Client: Which surface does my minibinder cover on its target, a PocR domain-containing protein from Desulfobacterales?

Target: MELLDLCPLETWKSLEDEIRSRSGLNAGAFSIEGIRLIPPAVWPNRLCPQIKANPKGQSFICATAHMNIANMAQATGKPAIEECDAGMLKMAVPIFVHEEFVGTVSGCGRLLEDGEVDTFLVGKITGMEEATLEELASDVPSLSMQDARTACRFIEEQVAQIVKAYQGPPP

Starting binder: NEIKRAILIALYFQQSEVRGARHREYRELKHDPNGTEEQIIAAFDAYMEAKQILYDIAEELFN

Folding the sequences together gives this model.
């Protein structure tokens, strides 16, 4: 089963926009293969676009973080909140239809309170100079754990409504 | 089969704990005023290794 079998693209777009409006997170729906359904239009910071533009950053920071948190969410059947290797919050809400895992709705791109960007790790992986990374990291916005949990709960409620509204056959 | 899958699930969660421990050790060493660059690099390498092992298990489990 695919994400577009559950609901139209416009529904996923509206959900992503509302998650961003409520939380400031880089939000998206992802397939079981970890493929983002809709490319991001708005970034919460200046650093993440640079990491994703670097092939090693995309592969070993961003894609790896997604795979890890999506696997946790699939295995537990519950939402997961972690940090990516660059030190930013990442959350994933699993999508199950008739007990089949079909993907996640995820959010990232802000620091948890008292969090920091790991410029050493990013530099080692991407080859970017640490001074450049420190400048890019200097204005990454933060999010309290309470606000992160509120955003995660909102996403979980919306996913549940999408799954409940689905009237197609079981897999 | 079911026995292989159950073993892989157990290995996945066990390795997830190892990954978490290596990550904490790396972060603690990074913030240690007595931590040397050599120690930090060694902890970083150990963390990357633990991460790779977890992803190899996950690839087999979730494919």
């Amino acid at each position: 089963m695919e994400l577009l079998d559950l609901c139209p693209l416009e529904t996923w777009k509206s959900l992503e926009d509302e998650i961003r409006s409520r939380s400031g997170l880089n939000a998206g729906a992802f397939s079981i293969e970890g493929i983002r359904l809709i490319p991001p239009a708005v970034w919460p910071n200046r650093l993440c676009p640079q990491i994703k533009a670097n092939p090693k950053g995309q592969s070993f920071i961003c894609a790896t973080a997604h795979m890890n948190i999506a696997n946790m969410a699939q295995a537990t059947g519950k939402p997961a909140i972690e940090e990516c290797d660059a030190g930013m919050l990442k959350m994933a809400v699993p999508i199950f239809v008739h007990e089949e895992f079909v993907g996640t709705v995820s959010g990232c791109g802000r620091l948890l309170e008292d969090g920091e960007v790991d410029t050493f790790l990013v530099g080692k992986i991407t080859g970017m100079e640490e001074a450049t990374l420190e400048e890019l990291a200097s204005d990454v916005p933060s999010l309290s754990m309470q606000d992160a949990r509120t955003a995660c709960r909102f996403i979980e409620e919306q996913v549940a409504q999408i799954v409940k509204a689905y009237q197609g056959p079981p897999p | 089969n079911e026995i292989k899958r159950a073993i892989l699930i157990a290995l996945y969660f066990q390795q997830s704990e190892v990954r978490g421990a290596r990550h904490r050790e790396y972060r603690e060493l990074k913030h240690d005023p007595n931590g040397t660059e050599e120690q930090i690099i060694a902890a970083f390498d150990a963390y990357m290794e633990a991460k790779q092992i977890l992803y190899d298990i996950a690839e087999e489990l979730f494919n």

Consultant: Its two helices cover the target's hydrophobic Phe120 and Leu121, the acidic Glu83, Asp85, Glu116 and Asp118, and a stretch around Asn71. All structures and binding effects here are computed predictions, not laboratory measurements. Each variant is compared with the parent sequence, meaning the best design so far.

Client: I'm considering ordering Y12W. Does it bind better or worse?

Consultant: Better, by prediction, so it carries forward. On the first helix, Trp12 keeps tyrosine's contact with target Asn71 and also reaches Ala75, probably because its larger ring covers more surface.

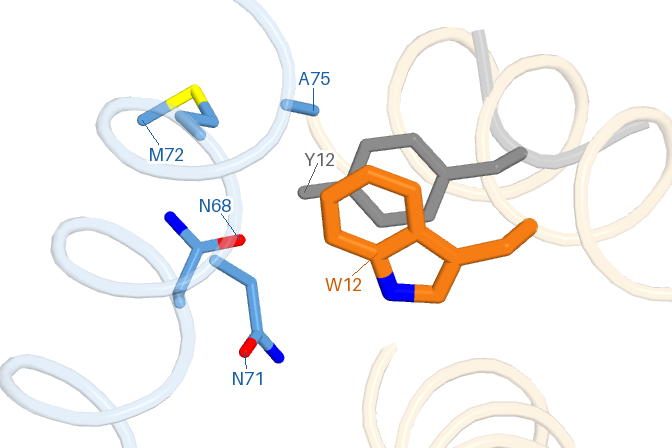
Y12W, with the old side chain gray, the new one orange, and target Asn68, Asn71, Met72 and Ala75 blue. In every panel, a dashed line is a polar contact in that particular model; only those that persist from model to model count as bonds in the text.

Client: Is F13Y/A58G/F62M an improvement?

Consultant: No, a predicted step backward. In the parent sequence, Phe62 rests against target Asn71 and Gln74, while binder Phe13 and Ala58 only graze the surface. The variant has no reliable placement, so the cause is unclear.

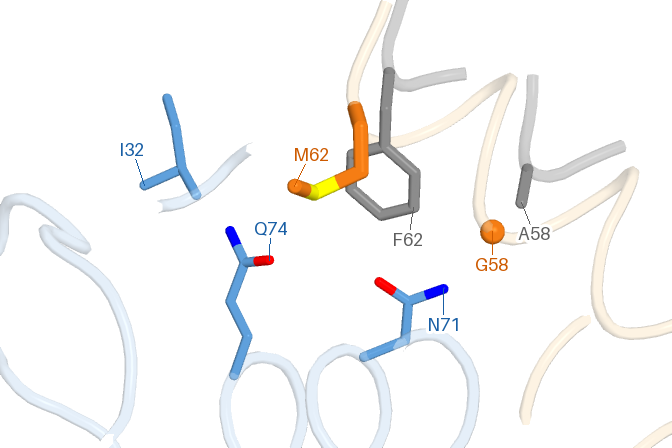
F62M and A58G with target Ile32, Asn71 and Gln74.

Client: Does K30D/F44I/Y55F bring stronger binding?

Consultant: No, predicted binding weakens. The original side chains form a salt bridge to target Asp118, pack against Leu121 and Lys124, and hydrogen-bond to Thr64's backbone. An aspartate might repel target Asp118, but the new pose is too uncertain to tell.

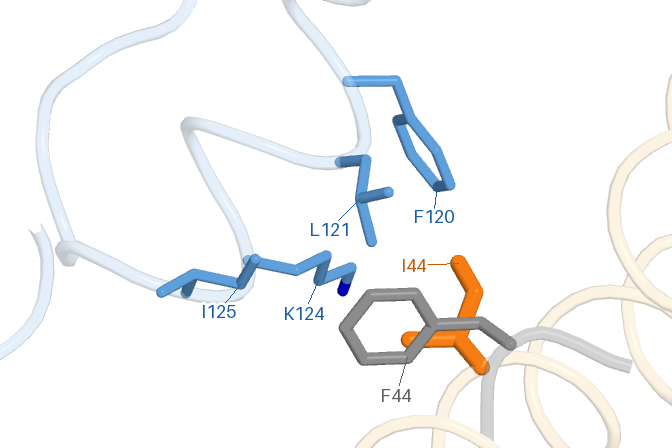
F44I with target Phe120, Leu121, Lys124 and Ile125.

Client: Would H23Y/H31E/Y55F bind better or worse?

Consultant: Worse; modelled binding drops. Binder His23 has no stable contact beforehand, while His31 and Tyr55 hydrogen-bond to target Glu116 and Thr64. Glutamate could be unwelcome beside that acidic loop, though no dependable pose confirms it.

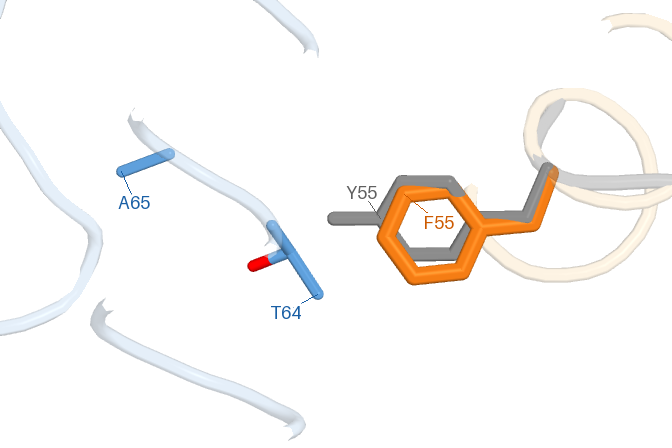
Y55F laid onto the earlier design's pose, with target Thr64 and Ala65.

Client: Does M48Y/Q52E/Y55V improve on the parent sequence?

Consultant: Yes, a large predicted improvement, and all three changes carry forward. On the second helix, Tyr48 keeps methionine's contact with target Ile125 and adds a hydrogen bond to Lys56. Binder Val55 exchanges tyrosine's hold on target Thr64 for contact with Ser59. All three new side chains, including the previously unengaged position 52, meet target Phe60.

Covering that aromatic ring plausibly helps, but no single change earns the credit. The binder also shifts, bringing Trp12 onto target Met67 and its Ser16 into a hydrogen bond with target Asn68.

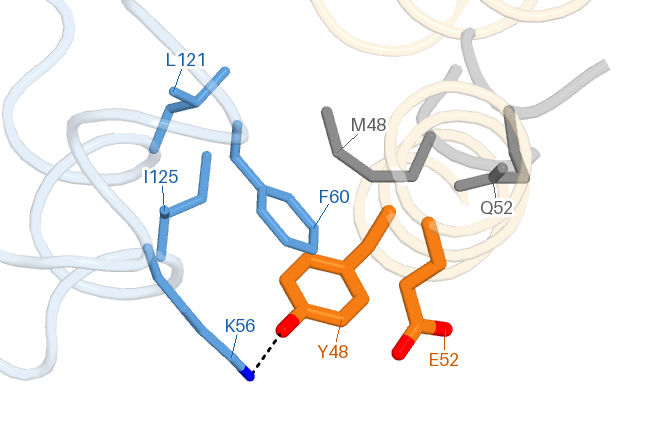
M48Y and Q52E with target Lys56, Phe60, Leu121 and Ile125.

Client: Does K30Y/V55M strengthen binding?

Consultant: No, it is predicted to weaken sharply. Binder Tyr30 lies against target Phe120 but forfeits lysine's salt bridge to Asp118. Binder Met55 keeps target Phe60 while trading Ser59 for Thor64. The new packing may not repay the lost charge pair.

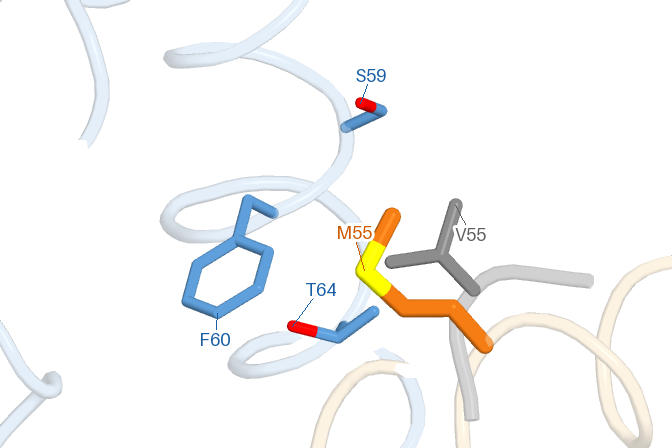
V55M with target Ser59, Phe60 and Thr64.

Client: If I order Y26M, should I expect better or worse binding?

Consultant: Expect much worse. Binder Met26 still touches target Phe120 and Leu121, but loses tyrosine's packing and hydrogen bond with Asp118. Tyrosine seems suited to this boundary, offering a ring to the hydrophobic residues and a hydroxyl to the acid.

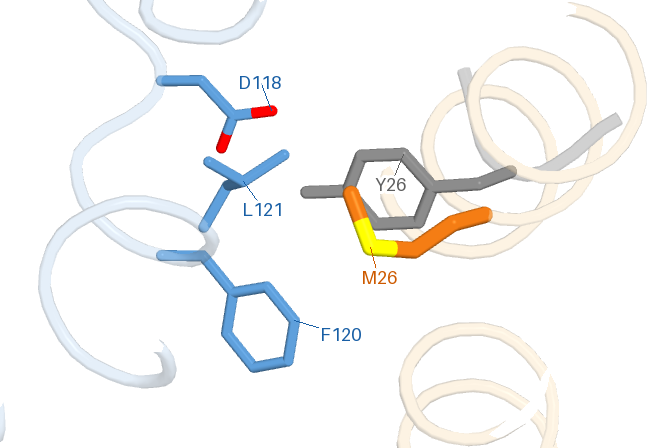
Y26M with target Asp118, Phe120 and Leu121.

Client: Is Y26L/K51Y a step forward?

Consultant: No, a large step backward in the predictions. Binder Leu26 loses target Asp118 and Leu121 and only brushes Phe120. Binder Tyr51 stays against target Phe60 and Thr64, but loses the hydrogen bond to Thr64 and replaces the Asp85 salt bridge with a hydrogen bond. Either change could be costly.

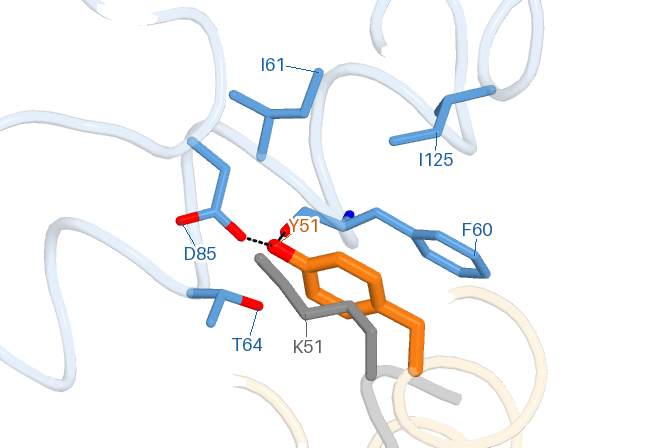
K51Y with target Phe60, Thr64 and Asp85.

Client: Does W12M give tighter binding?

Consultant: No, computed binding weakens. Binder Trp12 spans target Met67 and Asn68, whereas methionine retains only Met67. A broad, rigid ring apparently fits this helical surface better than a flexible chain.

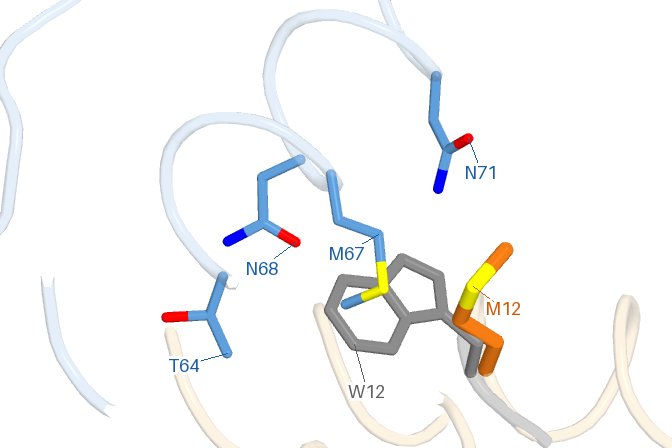
W12M with target Thr64, Met67, Asn68 and Asn71.

Client: Is W12Y/Y48M/F62M a better or worse one to order?

Consultant: Far worse; predicted binding drops steeply. Position 12 loses target Asn68, position 48 loses its hydrogen bond to target Lys56, and position 62 lets go of target Glu33 and Met67. Each side chain shrinks, but their individual costs can't be separated here.

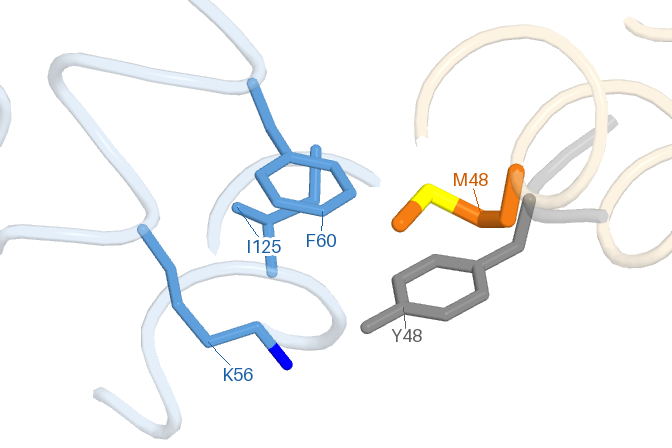
Y48M with target Lys56, Phe60 and Ile125.

Client: Would E52D/A58V be an improvement?

Consultant: No, it is modelled as a setback. Binder Asp52 still meets target Phe60, while the bulkier Val58 touches target Met67 less than alanine does. Binder Ser16 also loses its hydrogen bond to target Asn68, suggesting a disturbed fit.

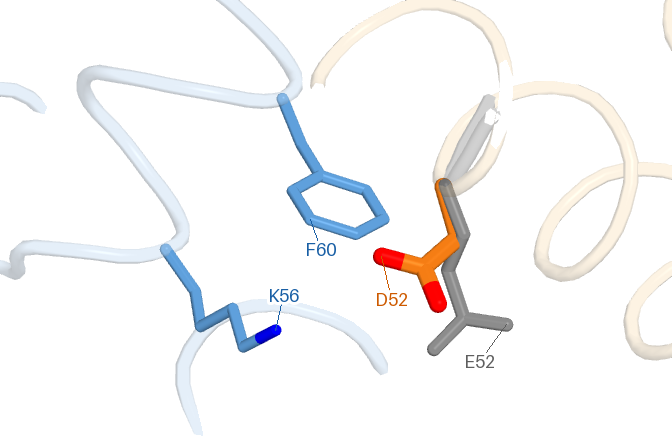
E52D with target Lys56 and Phe60.

Client: Does stronger binding result from Y47I/K51R/E52R?

Consultant: No, much weaker binding is predicted. Binder Ile47 loses tyrosine's hydrogen bond to target Asp85 and its packing with Leu121. Binder Arg51 preserves the salt bridge to that aspartate, but neither arginine holds target Phe60, and the pose shifts. Keeping the charge pair appears insufficient amid these losses.

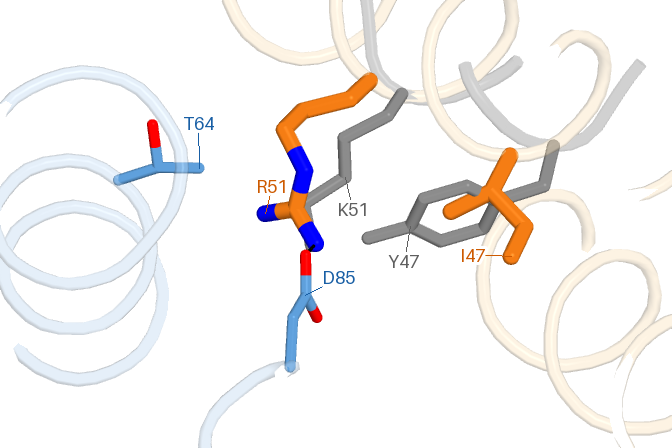
K51R and Y47I with target Thr64 and Asp85, the old binder laid onto the new pose.

Client: What about ordering F13N/R19E: better or worse?

Consultant: Better; predicted binding improves, and both changes join the parent sequence. The contacts don't explain it. On the first helix, Asn13 only skims target Asn71, where phenylalanine packs, and binder Glu19 replaces a salt bridge to target Asp85 with a nearby like charge, normally unfavorable.

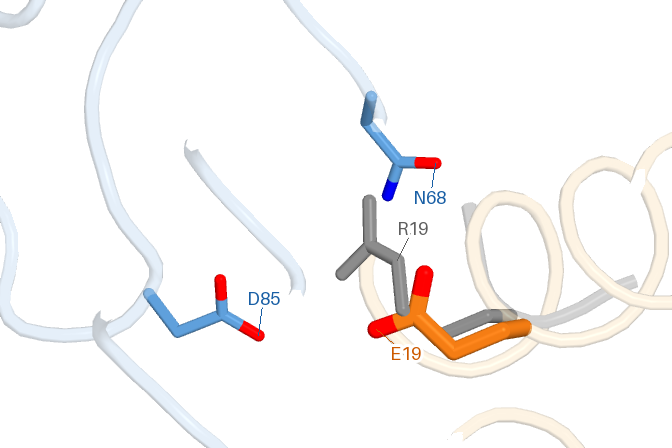
R19E with target Asn68 and Asp85.

Client: Is I41D an improvement?

Consultant: No, it's predicted to be on par and isn't kept. Binder Ile41 grazes target Phe120, and aspartate grazes both that residue and Lys124. This second-helix position seems too peripheral to matter much.

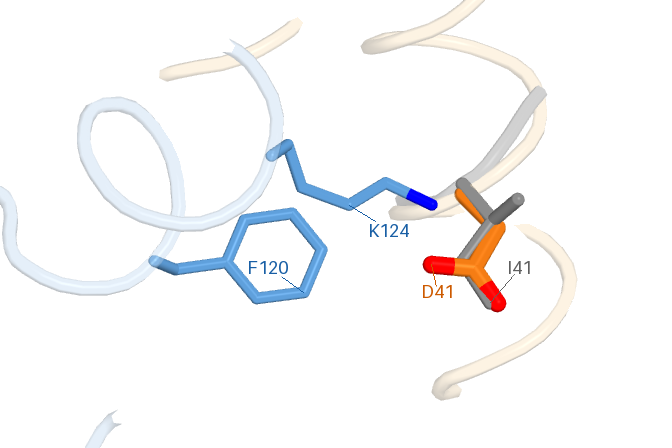
I41D with target Phe120 and Lys124.

Client: Does D56A/A58G make binding stronger?

Consultant: No; expected binding matches the parent sequence, which stays. Neither second-helix position engages the target consistently before or after, which probably explains the tolerance.

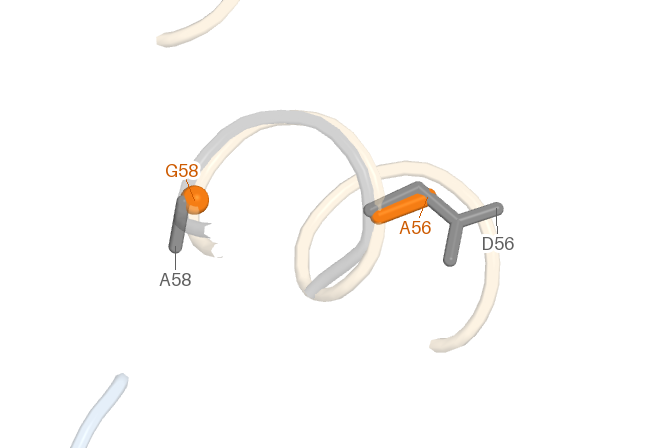
D56A and A58G, with no target residue close enough to draw.

Client: Would an order of Y26W get me better or worse binding?

Consultant: Worse, according to the predictions. Binder Trp26 still lies against target Asp118, Phe120 and Leu121, but the hydrogen bond to Asp118 disappears, as does binder His31's bond to target Glu116. Aromatic bulk alone apparently can't replace tyrosine.

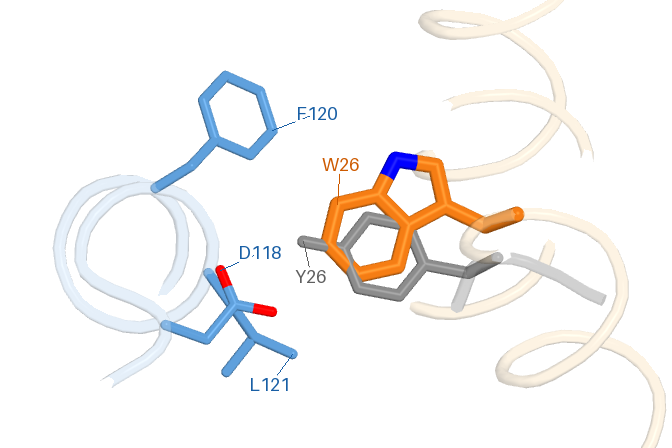
Y26W with target Asp118, Phe120 and Leu121.

Client: Is H23K/Y26M an advance on the parent sequence?

Consultant: No, a computed step backward. Binder Lys23 adds a salt bridge to histidine's packing against target Asp85, but binder Met26 again loses target Asp118. Given its earlier result alone, Y26M is the likelier cause.

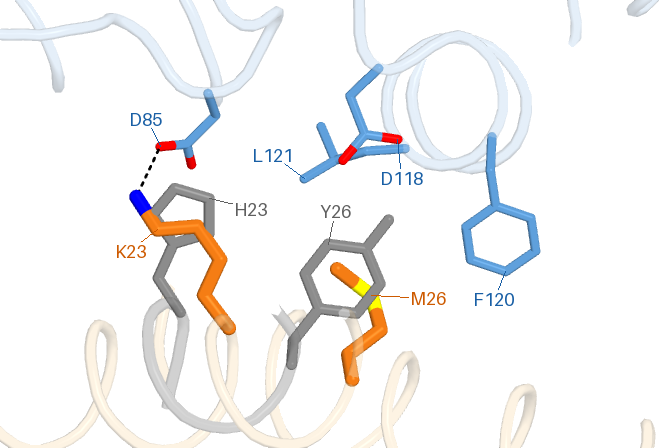
Y26M and H23K with target Asp85, Asp118, Phe120 and Leu121.

Client: Does I9K/I41D bring about stronger binding?

Consultant: No; predicted binding is about level, so neither change is kept. Binder Lys9 lightly touches target Gln74, where isoleucine has no lasting contact, and binder Asp41 again just skirts target Phe120 and Lys124. Both seem to sit at the rim.

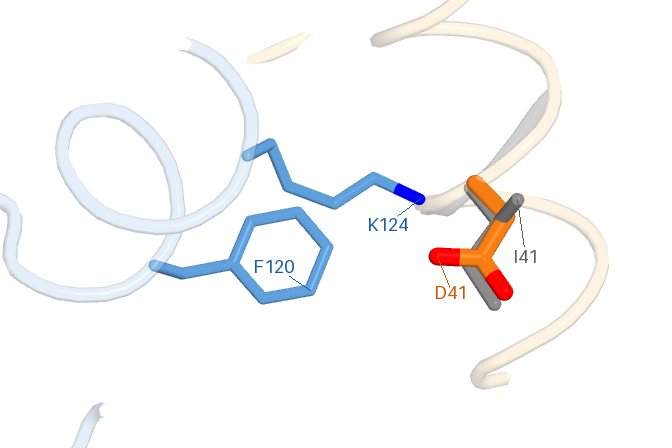
I41D beside target Phe120 and Lys124.

Client: Which design comes out best overall?

Consultant: The one carrying Y12W/F13N/R19E/M48Y/Q52E/Y55V, predicted to bind far better than the start, with a confidently modelled interface.

Final binder: NEIKRAILIALWNQQSEVEGARHREYRELKHDPNGTEEQIIAAFDAYYEAKEILVDIAEELFN

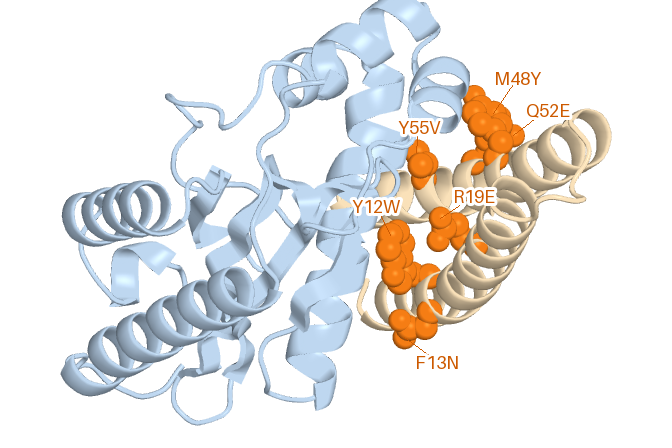
The whole final complex, with the target pale blue, the binder pale orange, and side chains that differ from the start as orange spheres.

Client: So what does this target want from a binder?

Consultant: The predictions favor covering its hydrophobic patches while bonding to their polar edges. On the binder's first helix, the clearest preferences are tyrosine at 26, joining target Asp118 to the Phe120 and Leu121 patch, and tryptophan at 12, against target Thr64 and Met67. Binder Ser16, Lys30 and His31 supply polar partners for target Asn68, Asp118 and Glu116, respectively.

On the second helix, they favor Tyr48, Glu52 and Val55 together around target Phe60, and binder Tyr47 and Lys51 bonded to target Asp85. Aromatic rings at 44 and 62 complete the packing, near target Leu121 and Met67. These preferences come from combined changes, so each is less certain individually.

The predictions argue against replacing binder Tyr26, shrinking the interface aromatics at 12, 44, 47, 48 and 62, or giving up the lysines at 30 and 51. Positions 9, 41 and 56 look tolerant, with no gain from the changes tried. Avoid judging by charge pairing alone, too: the favored design puts its Glu19 beside target Asp85.